# Fitting a nanobody to a bacterial mannose-6-phosphate isomerase

The target is mannose-6-phosphate isomerase from *Thiohalomonas denitrificans*, a member of the cupin superfamily. The chain used here may be only one domain of it.

Target sequence: MRTYTIMPENGFHVLGKSDRSEAATMVLEAGETTGGADNRHSGSDQWLYVLQGSGEATVGDASVGLTPGMLLLIEAGETHQVSASPDGPLQTLNFYAPPAY

The binder is a nanobody, a single antibody domain that recognizes its target mainly through three loops, CDR1 to CDR3.

Starting binder sequence: DVQLVESGGGLVNPGGSLRLSCAASGRTSRTYASGWFRQAPGKEREFVVAIQGNHIIGDAVSLEGRFTISRDNAKNTVYLQINSLRPEDTAVYYCASSRRISLDGLDESDKYDYWGQGTLVTVSS

This is the structural model for those sequences.
């Protein structure tokens, strides 16, 4: 059994993984954007959970506003981009199945 | 809107070591991947090593472990430590940055959005 305390820090940080799944935090500063039109995980699904803050995710051709408590599935091969609101940082907890990192 | 400046290159004897630095400025992000490439005279640019978050990717690591990437987020600076230098390591070394949050293709130069001007490393023969 392994336990992790979530201490979100700016940037992208892998917390831990097994052969079958992986957990990471991603924190964007206000107004930051990461990803893009050709950013994808070809071999892994990504579950993105919003811990705090707000922003926007674009997955393929679709967009959704991000708010605390939202859980987003980005399936393997789907392109994605995530942006934090200009009003504050966006803090997320991410799971990859299988590990992407 | 991101500027990358390499430093630390120079002339060095075989067996020596160098630490290259890549200072980033402008609209940076700690989520971006950072990579090092090199181009020897008369050759195509080749991938050396990359880092995203706390994960490292590198064909150069599999070539005897002489190349080590690290990052200092407080200084927005990425380093390449090159040990046991050989004449065939003579090249212009480039740092690059990618807005991707994925490891897919980070060993390919066309996946990087921002590039430095390069720093020359010459290993005497």
């Amino acid at each position: 059994m392994r336990t992790y305390t979530i201490m979100p820090e700016n940037g992208f940080h892998v917390l831990g993984k097994s052969d079958r799944s992986e957990a990471a935090t991603m924190v964007l500063e206000a107004g930051e954007t990461t990803g893009g039109a050709d950013n994808r995980h070809s071999g892994s699904d990504q579950w993105l959970y919003v811990l705090q803050g707000s922003g926007e995710a674009t997955v393929g051709d679709a967009s959704v506003g991000l708010t605390p408590g939202m859980l987003l599935l980005i399936e393997a091969g789907e392109t994605h981009q995530v942006s934090a609101s200009p009003d504050g940082p966006l803090q997320t907890l991410n799971f990859y199945a299988p590990p992407a990192y | 809107d991101v500027q990358l400046v390499e430093s630390g290159g120079g002339l060095v004897n075989p067996g020596g070591s160098l630490r290259l630095s890549c200072a980033a400025s402008g609209r940076t992000s700690r989520t971006y991947a950072s990579g090092w490439f090199r181009q020897a005279p008369g050759k195509e640019r080749e991938f050396v090593v990359a880092i995203q978050g706390n994960h490292i990717i590198g064909d150069a690591v599999s070539l005897e472990g002489r190349f080590t990437i690290s990052r200092d987020n407080a200084k927005n600076t990425v380093y390449l430590q090159i040990n046991s230098l050989r004449p065939e390591d003579t090249a212009v070394y480039y740092c690059a940055s990618s807005r991707r949050i994925s490891l897919d293709g980070l060993d390919e130069s066309d996946k990087y959005d921002y590039w430095g001007q390069g720093t020359l490393v010459t290993v005497s023969s």

Residues are numbered sequentially along each chain. The structures were modeled and every verdict on binding is a computed prediction; nothing here was measured.

The site on the target combines strand residues (Phe12, Met26, Leu28 and Gly31 to Thr34) with loops around Asn10 and Gly11, Gly35 to Gly43, and Ala100 and Tyr101. It offers greasy surface at Phe12, Met26 and Leu28, an aromatic ring at Tyr101, acidic groups at Glu32 and Asp38, and a polar stretch from Asn39 to Ser42. In the starting model, CDR3 supplied most of the contacts, CDR1 lay near Asn10, Gly11 and Glu32, and CDR2 reached Tyr101.

## Round 1: Phenylalanine in place of Leu103

Leu103, in the binder's CDR3, rested against the target's Tyr101. The swap put an aromatic ring where a compact aliphatic chain had been.

Mutant: phenylalanine in place of Leu103; predicted classification: affinity-reducing. The swap was dropped, and the starting design remained the running best. The model did not place the new side chain reliably, so its contacts are unknown. The ring's greater bulk may have been hard to accommodate beside Tyr101.

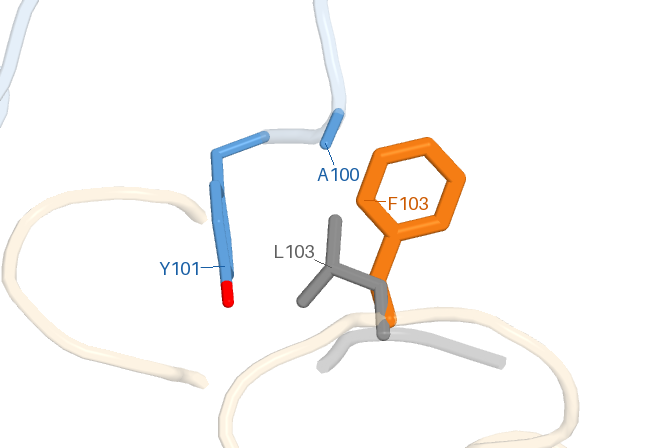
Phenylalanine in place of the binder's Leu103, with the old side chain in gray, the new one in orange, and the target's Ala100 and Tyr101 in blue. Only one of the repeated predictions is pictured each time, with dashes for its possible hydrogen bonds; some don't hold up in repeat predictions, and the text doesn't count them.

## Round 2: Phenylalanine in place of Asp104

Next door in CDR3, Asp104 sat against the target's His41 and hydrogen-bonded to Ser42, through both that residue's side chain and its backbone. The swap replaced a small acid with a large, greasy ring.

The predicted effect on the binder's hold on the target was looser, and the swap was not kept. No trustworthy position emerged for the phenylalanine. Its side chain cannot form the hydrogen bonds that aspartate made, which probably accounts for at least part of the loss.

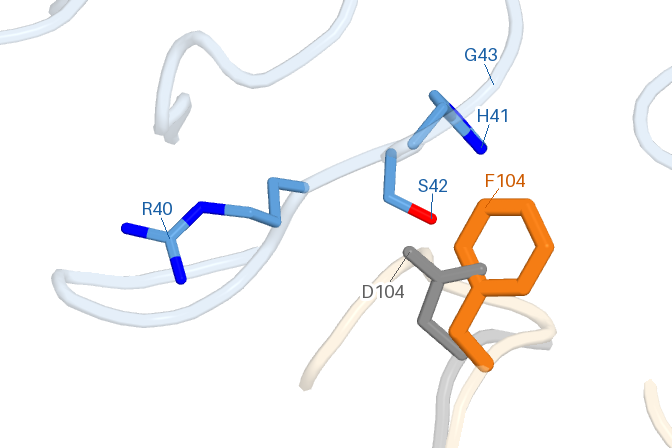
Phenylalanine in place of the binder's Asp104, laid onto the earlier design's pose, with the target's Arg40, His41, Ser42 and Gly43.

## Round 3: Methionine in place of Thr31

Thr31, in CDR1, nestled against the target's Gly11 and Leu28 and hydrogen-bonded to Thr34. Methionine is longer and has no hydroxyl.

The methionine variant of the binder was predicted to lose affinity, so threonine stayed. The modeled interface was too uncertain to show what methionine touched. Either the extra length or the missing hydroxyl could be to blame, and this round alone could not separate them.

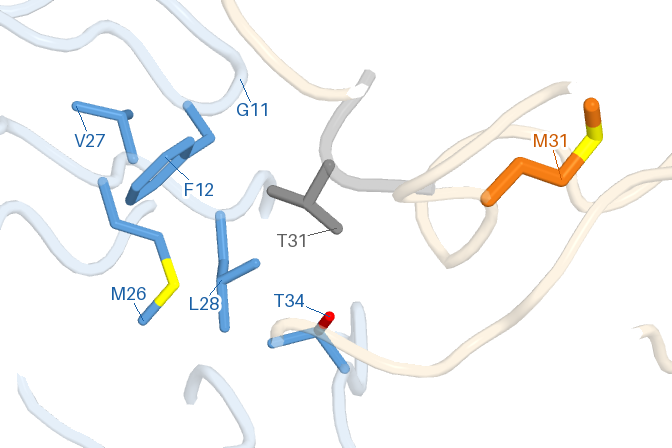
Methionine in place of the binder's Thr31, laid onto the earlier design's pose, with the target's Gly11, Phe12, Met26, Val27, Leu28 and Thr34.

## Round 4: Asparagine in place of Arg100

Arg100, in CDR3, formed a salt bridge with the target's Asp38 and hydrogen-bonded to that residue's backbone. Asparagine is shorter and uncharged, so the swap gave up the charge pairing.

In the asparagine variant, recognition of the target was predicted to be improved over the starting design, and it became the running best. Asn100 hydrogen-bonded to the backbone of Gly36 and lay against Asn39. Elsewhere, the binder's Ser102 moved into contact with Arg40 and His41, while Thr31 lost its hydrogen bond to Thr34 and Gln52 lost its contacts with Tyr101. A compact polar side chain may simply suit this spot better than a long charged one.

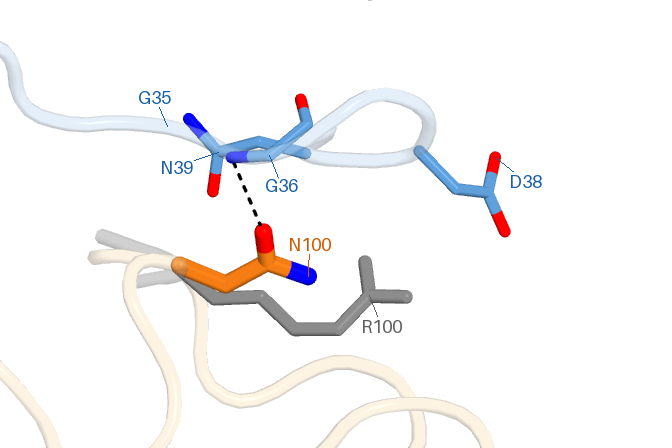
Asparagine in place of the binder's Arg100, with the target's Gly35, Gly36, Asp38 and Asn39.

## Round 5: Glutamate in place of Asp104

This round returned to Asp104, still against His41 and hydrogen-bonded to Ser42. Glutamate keeps the negative charge and adds one carbon of reach.

The predicted affinity class for glutamate at 104 was improved, and the swap was carried forward. Glu104 kept both hydrogen bonds to Ser42 and the contact with His41, and now also lay against Ser42. Ser102 lost its contact with His41. The added length probably let the same acidic group settle more closely along this polar stretch.

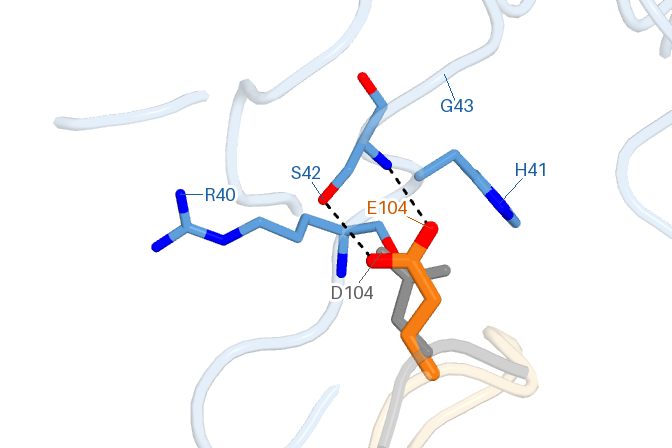
Glutamate in place of the binder's Asp104, with the target's Arg40, His41, Ser42 and Gly43.

## Round 6: Methionine in place of Thr31, again

The CDR1 swap from round 3 was repeated on the new running best. Here Thr31 still touched the target's Gly11 and Leu28 but no longer hydrogen-bonded to Thr34.

If methionine were placed here, binding to the target would probably be badly compromised; the predicted drop was large, and the swap was rejected. Again the model gave no dependable view of the new side chain. Because the hydrogen bond to Thr34 was already absent, losing it cannot explain this result, which makes methionine's greater length the likelier problem.

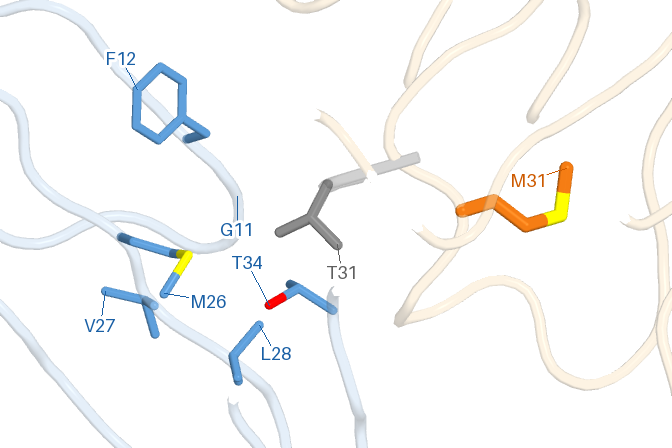
Methionine in place of the binder's Thr31 in the updated design, laid onto the earlier design's pose, with the target's Gly11, Phe12, Met26, Val27, Leu28 and Thr34.

## Round 7: Histidine in place of Ser102

Ser102, in the middle of CDR3, contributed in two ways: its backbone hydrogen-bonded to the target's Asn39, and its side chain hydrogen-bonded to the backbone of Arg40. Histidine is also polar, but much larger.

Mutant: histidine in place of Ser102; predicted classification: strongly affinity-reducing. Serine was retained. The histidine's contacts could not be read with any confidence. Since histidine can also hydrogen-bond, its bulk is the more likely difficulty.

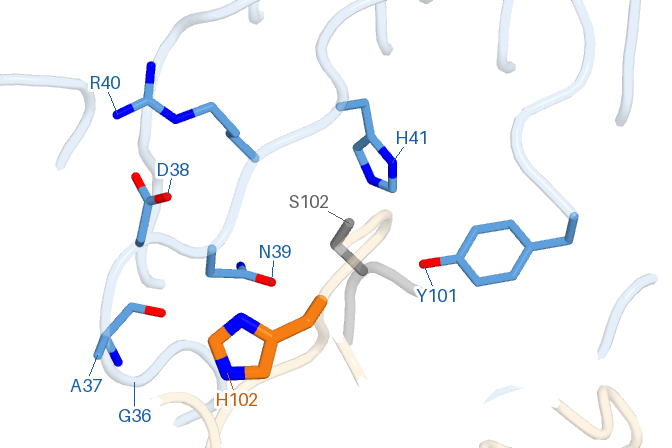
Histidine in place of the binder's Ser102, laid onto the earlier design's pose, with the target's Gly36, Ala37, Asp38, Asn39, Arg40, His41 and Tyr101.

## Round 8: Aspartate in place of Ser29, with lysine in place of Thr31

Two CDR1 swaps were made together. Ser29 hydrogen-bonded to the target's Glu32, and Thr31 touched Gly11 and Leu28. The pair introduced an acid at 29 and a long basic chain at 31.

The predicted effect on the binder's hold on the target was much looser, and neither swap was kept. The model settled on no clear arrangement for either residue. Aspartate would bring negative charge toward Glu32, which may repel it, but the round cannot divide the blame between the two swaps.

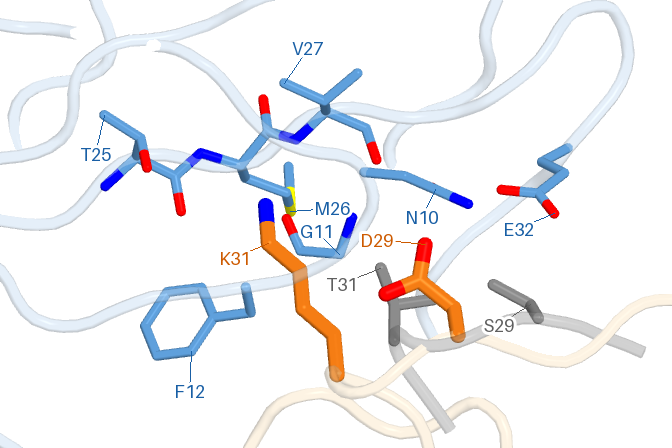
Aspartate in place of the binder's Ser29 and lysine in place of its Thr31, laid onto the earlier design's pose, with the target's Asn10, Gly11, Phe12, Thr25, Met26, Val27 and Glu32.

## Round 9: Histidine in place of Asn100

In the running best, Asn100 hydrogen-bonded to the backbones of the target's Gly36 and Ala37 and lay against Gly36 and Asn39. Histidine kept some polarity but added a ring.

The histidine variant of the binder was predicted to lose affinity, and asparagine stayed. His100 hydrogen-bonded to Asp38 and lay against Asp38 and Asn39, while Thr31 regained its hydrogen bond to Thr34. These contacts look respectable and do not explain the loss; the ring's extra bulk is one possibility.

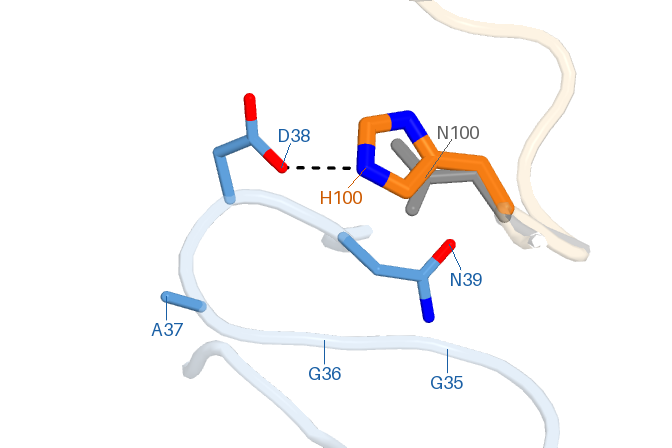
Histidine in place of the binder's Asn100, with the target's Gly35, Gly36, Ala37, Asp38 and Asn39.

## Round 10: Serine in place of Arg30, with leucine in place of Ile101

Arg30, in CDR1, lay against the target's Asn10. Ile101, in CDR3, pressed its side chain against Phe12 and Met26 while its backbone hydrogen-bonded to Asn39 and Tyr101. The two swaps traded a long basic chain for a small polar one, and isoleucine for a differently branched chain of the same size.

In the double variant, recognition of the target was predicted to be improved over the running best, and both swaps were carried forward. Ser30 made only marginal contact with Asn10 and Gly11. Leu101 kept its backbone hydrogen bonds and the contact with Phe12, but not the one with Met26. Asn100 now hydrogen-bonded to Asp38 rather than to the Gly36 backbone. The contacts do not reveal which swap helped.

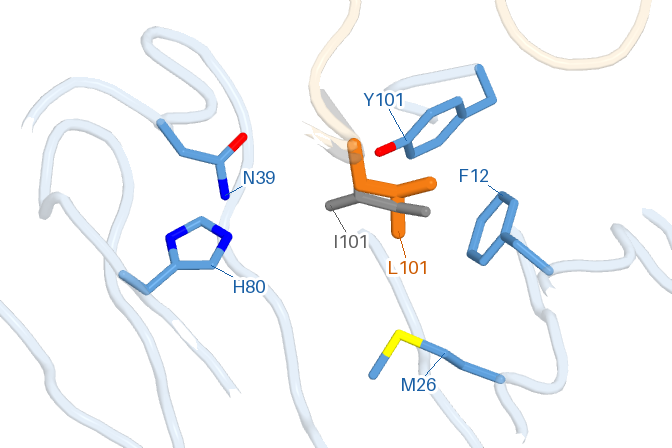
Leucine in place of the binder's Ile101, with the target's Phe12, Met26, Asn39, His80 and Tyr101.

## Round 11: Isoleucine in place of Leu101

This swap restored isoleucine at 101 while leaving Ser30 in place, so it tested one half of the previous pair. Leu101 had been touching the target's Phe12, with backbone hydrogen bonds to Asn39 and Tyr101.

The predicted affinity class for isoleucine at 101 was severely compromised, and leucine was kept. Ile101 retained all those contacts and regained the one with Met26, so the contact list does not explain the drop. With size and greasiness matched, side-chain shape is the likely difference. With Ser30 present, then, leucine was strongly favored; what Ser30 contributed remains open.

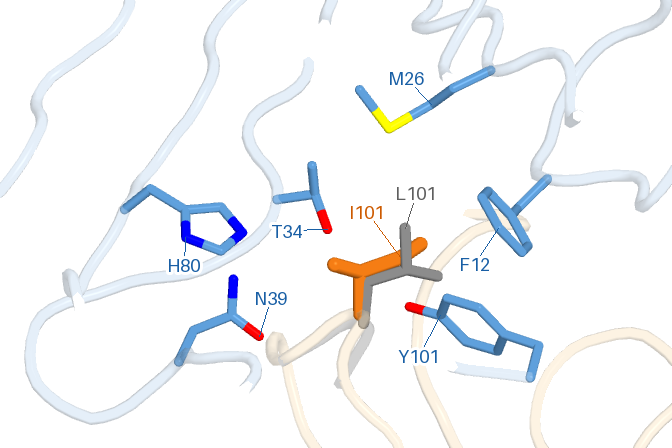
Isoleucine in place of the binder's Leu101, with the target's Phe12, Met26, Thr34, Asn39, His80 and Tyr101.

## Round 12: Isoleucine in place of Leu103

Leu103 still rested against the target's Tyr101. The swap made the same change of branching two residues further along CDR3.

If isoleucine were placed at 103, binding to the target would probably be compromised, and the swap was dropped. Ile103 still touched Tyr101, Ser30 gained a hydrogen bond to the backbone of Gly11, and Leu101 gained contact with Met26. Nothing in those contacts accounts for the loss, though shape may again matter.

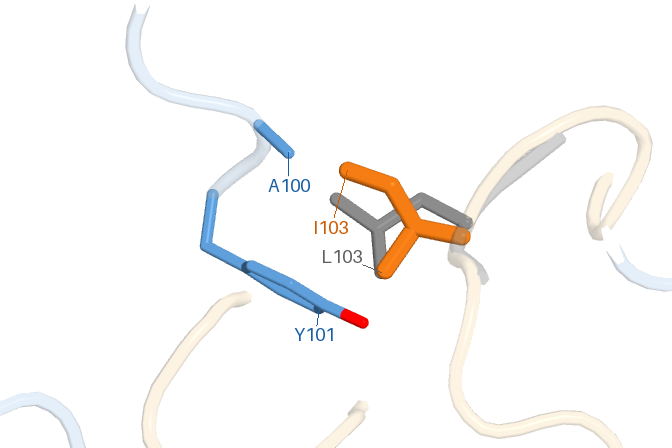
Isoleucine in place of the binder's Leu103, with the target's Ala100 and Tyr101.

## Round 13: Serine in place of Glu104

Glu104 lay against the target's His41 and Ser42 and hydrogen-bonded to Ser42's side chain and backbone. Serine can hydrogen-bond too, but it is short and uncharged.

Mutant: serine in place of Glu104; predicted classification: strongly affinity-reducing. Glutamate stayed. The serine's placement was too uncertain to interpret, but it probably lacked the reach, the charge or both.

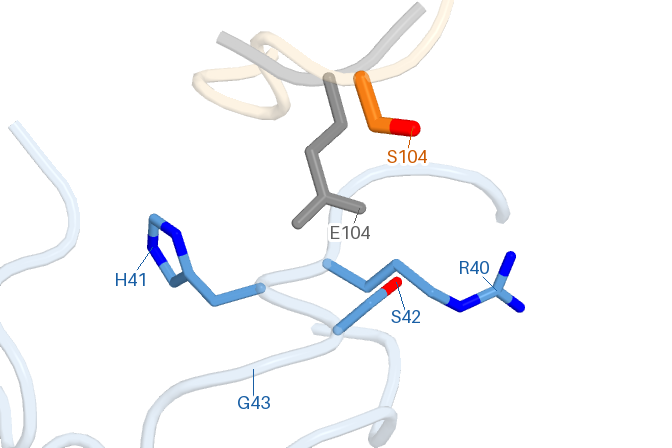
Serine in place of the binder's Glu104, laid onto the earlier design's pose, with the target's Arg40, His41, Ser42 and Gly43.

## Round 14: Tyrosine in place of Asn100

Asn100 now hydrogen-bonded to the target's Asp38 and lay against Asn39. Tyrosine offered a hydroxyl at the end of a large aromatic ring.

The predicted effect on the binder's hold on the target was much looser, and the swap was rejected. The model could not settle the tyrosine's contacts. As with histidine here, added bulk is the simplest suspect.

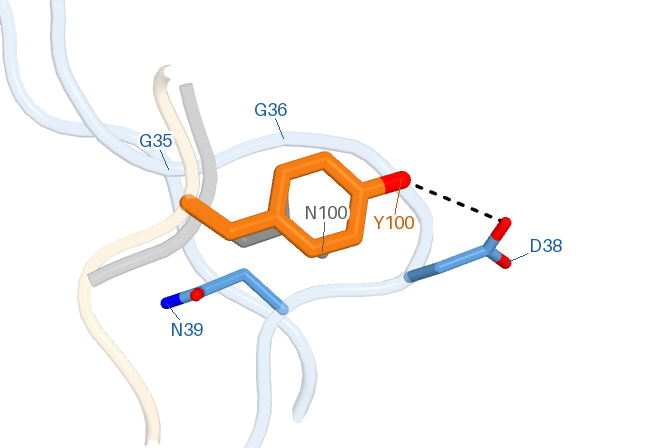
Tyrosine in place of the binder's Asn100, with the target's Gly35, Gly36, Asp38 and Asn39.

## Round 15: Tyrosine in place of Leu101

Leu101 touched the target's Phe12, and its backbone hydrogen-bonded to Asn39 and Tyr101. Tyrosine was a much larger side chain with a polar end.

The tyrosine variant of the binder was predicted to lose a great deal of affinity, and leucine stayed. Yet the modeled contacts multiplied: the new side chain met Phe12, Met26, Thr34, Asn39, Gln46 and His80, with hydrogen bonds to the last two, and the backbone bonds survived. Thr31 also regained contact with Leu28 and its hydrogen bond to Thr34. The contacts do not explain the result; perhaps fitting so large a group cost more than it returned.

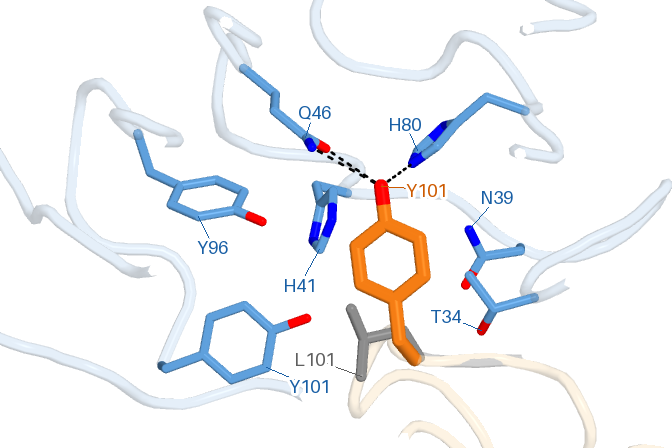
Tyrosine in place of the binder's Leu101, with the target's Thr34, Asn39, His41, Gln46, His80, Tyr96 and Tyr101.

## Round 16: Alanine in place of Ser102, with arginine in place of Asp110

Ser102 still made its backbone hydrogen bond to the target's Asn39 and its side-chain hydrogen bond to the backbone of Arg40. Asp110, later in CDR3, came only marginally near Asp38. The pair removed a hydroxyl at 102 and reversed the charge at 110.

In the double variant, recognition of the target was predicted to be far poorer than in the running best, and neither swap was kept. No dependable contacts were available for either new residue. Alanine cannot make serine's side-chain hydrogen bond, a plausible contributor, but the effect of arginine was not isolated.

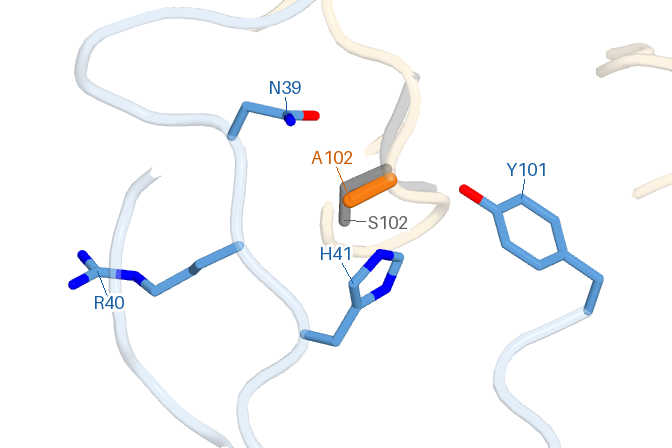
Alanine in place of the binder's Ser102, with the target's Asn39, Arg40, His41 and Tyr101.

## The final design

The overall best was the design from round 10, carrying serine at 30, asparagine at 100, leucine at 101 and glutamate at 104. It was predicted to bind far better than the starting design, with moderate confidence in its modeled interface.

Final binder sequence: DVQLVESGGGLVNPGGSLRLSCAASGRTSSTYASGWFRQAPGKEREFVVAIQGNHIIGDAVSLEGRFTISRDNAKNTVYLQINSLRPEDTAVYYCASSRNLSLEGLDESDKYDYWGQGTLVTVSS

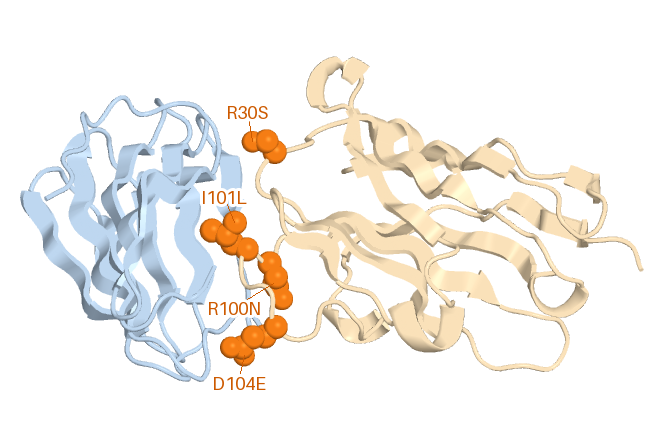
The whole final complex, with the target in pale blue, the binder in pale orange, and the side chains that differ from the start as orange spheres.

## What this target wants from a binder

The predictions favor an interface carried by CDR3 residues 100 to 104, with support from CDR1. Position 100, beside the target's Asp38 and Asn39, favors a compact polar side chain: asparagine outranked arginine, histidine and tyrosine. Position 101, against Phe12, favors leucine over both isoleucine and tyrosine. Position 103, against Tyr101, also favors leucine, with phenylalanine and isoleucine both ranking lower.

Position 104, facing His41 and Ser42, favors an acid with reach. Glutamate outranked aspartate and serine, and phenylalanine had already fared worse than aspartate. At 102, small serine is favored over histidine; its hydroxyl may matter too, but alanine was tried only alongside another swap. At 31, threonine is clearly favored over methionine, while lysine was tested only in a pair. The value of serine at 30 was never separated from that of leucine at 101.

What to avoid, on these predictions, is added bulk at 31, 100, 101 and 102, and the loss of the acid at 104. Nor should a longer contact list be taken as a better interface: tyrosine at 101 gained many contacts and still fell far behind. Here, the fit of each side chain appears to matter more than the number of residues it touches.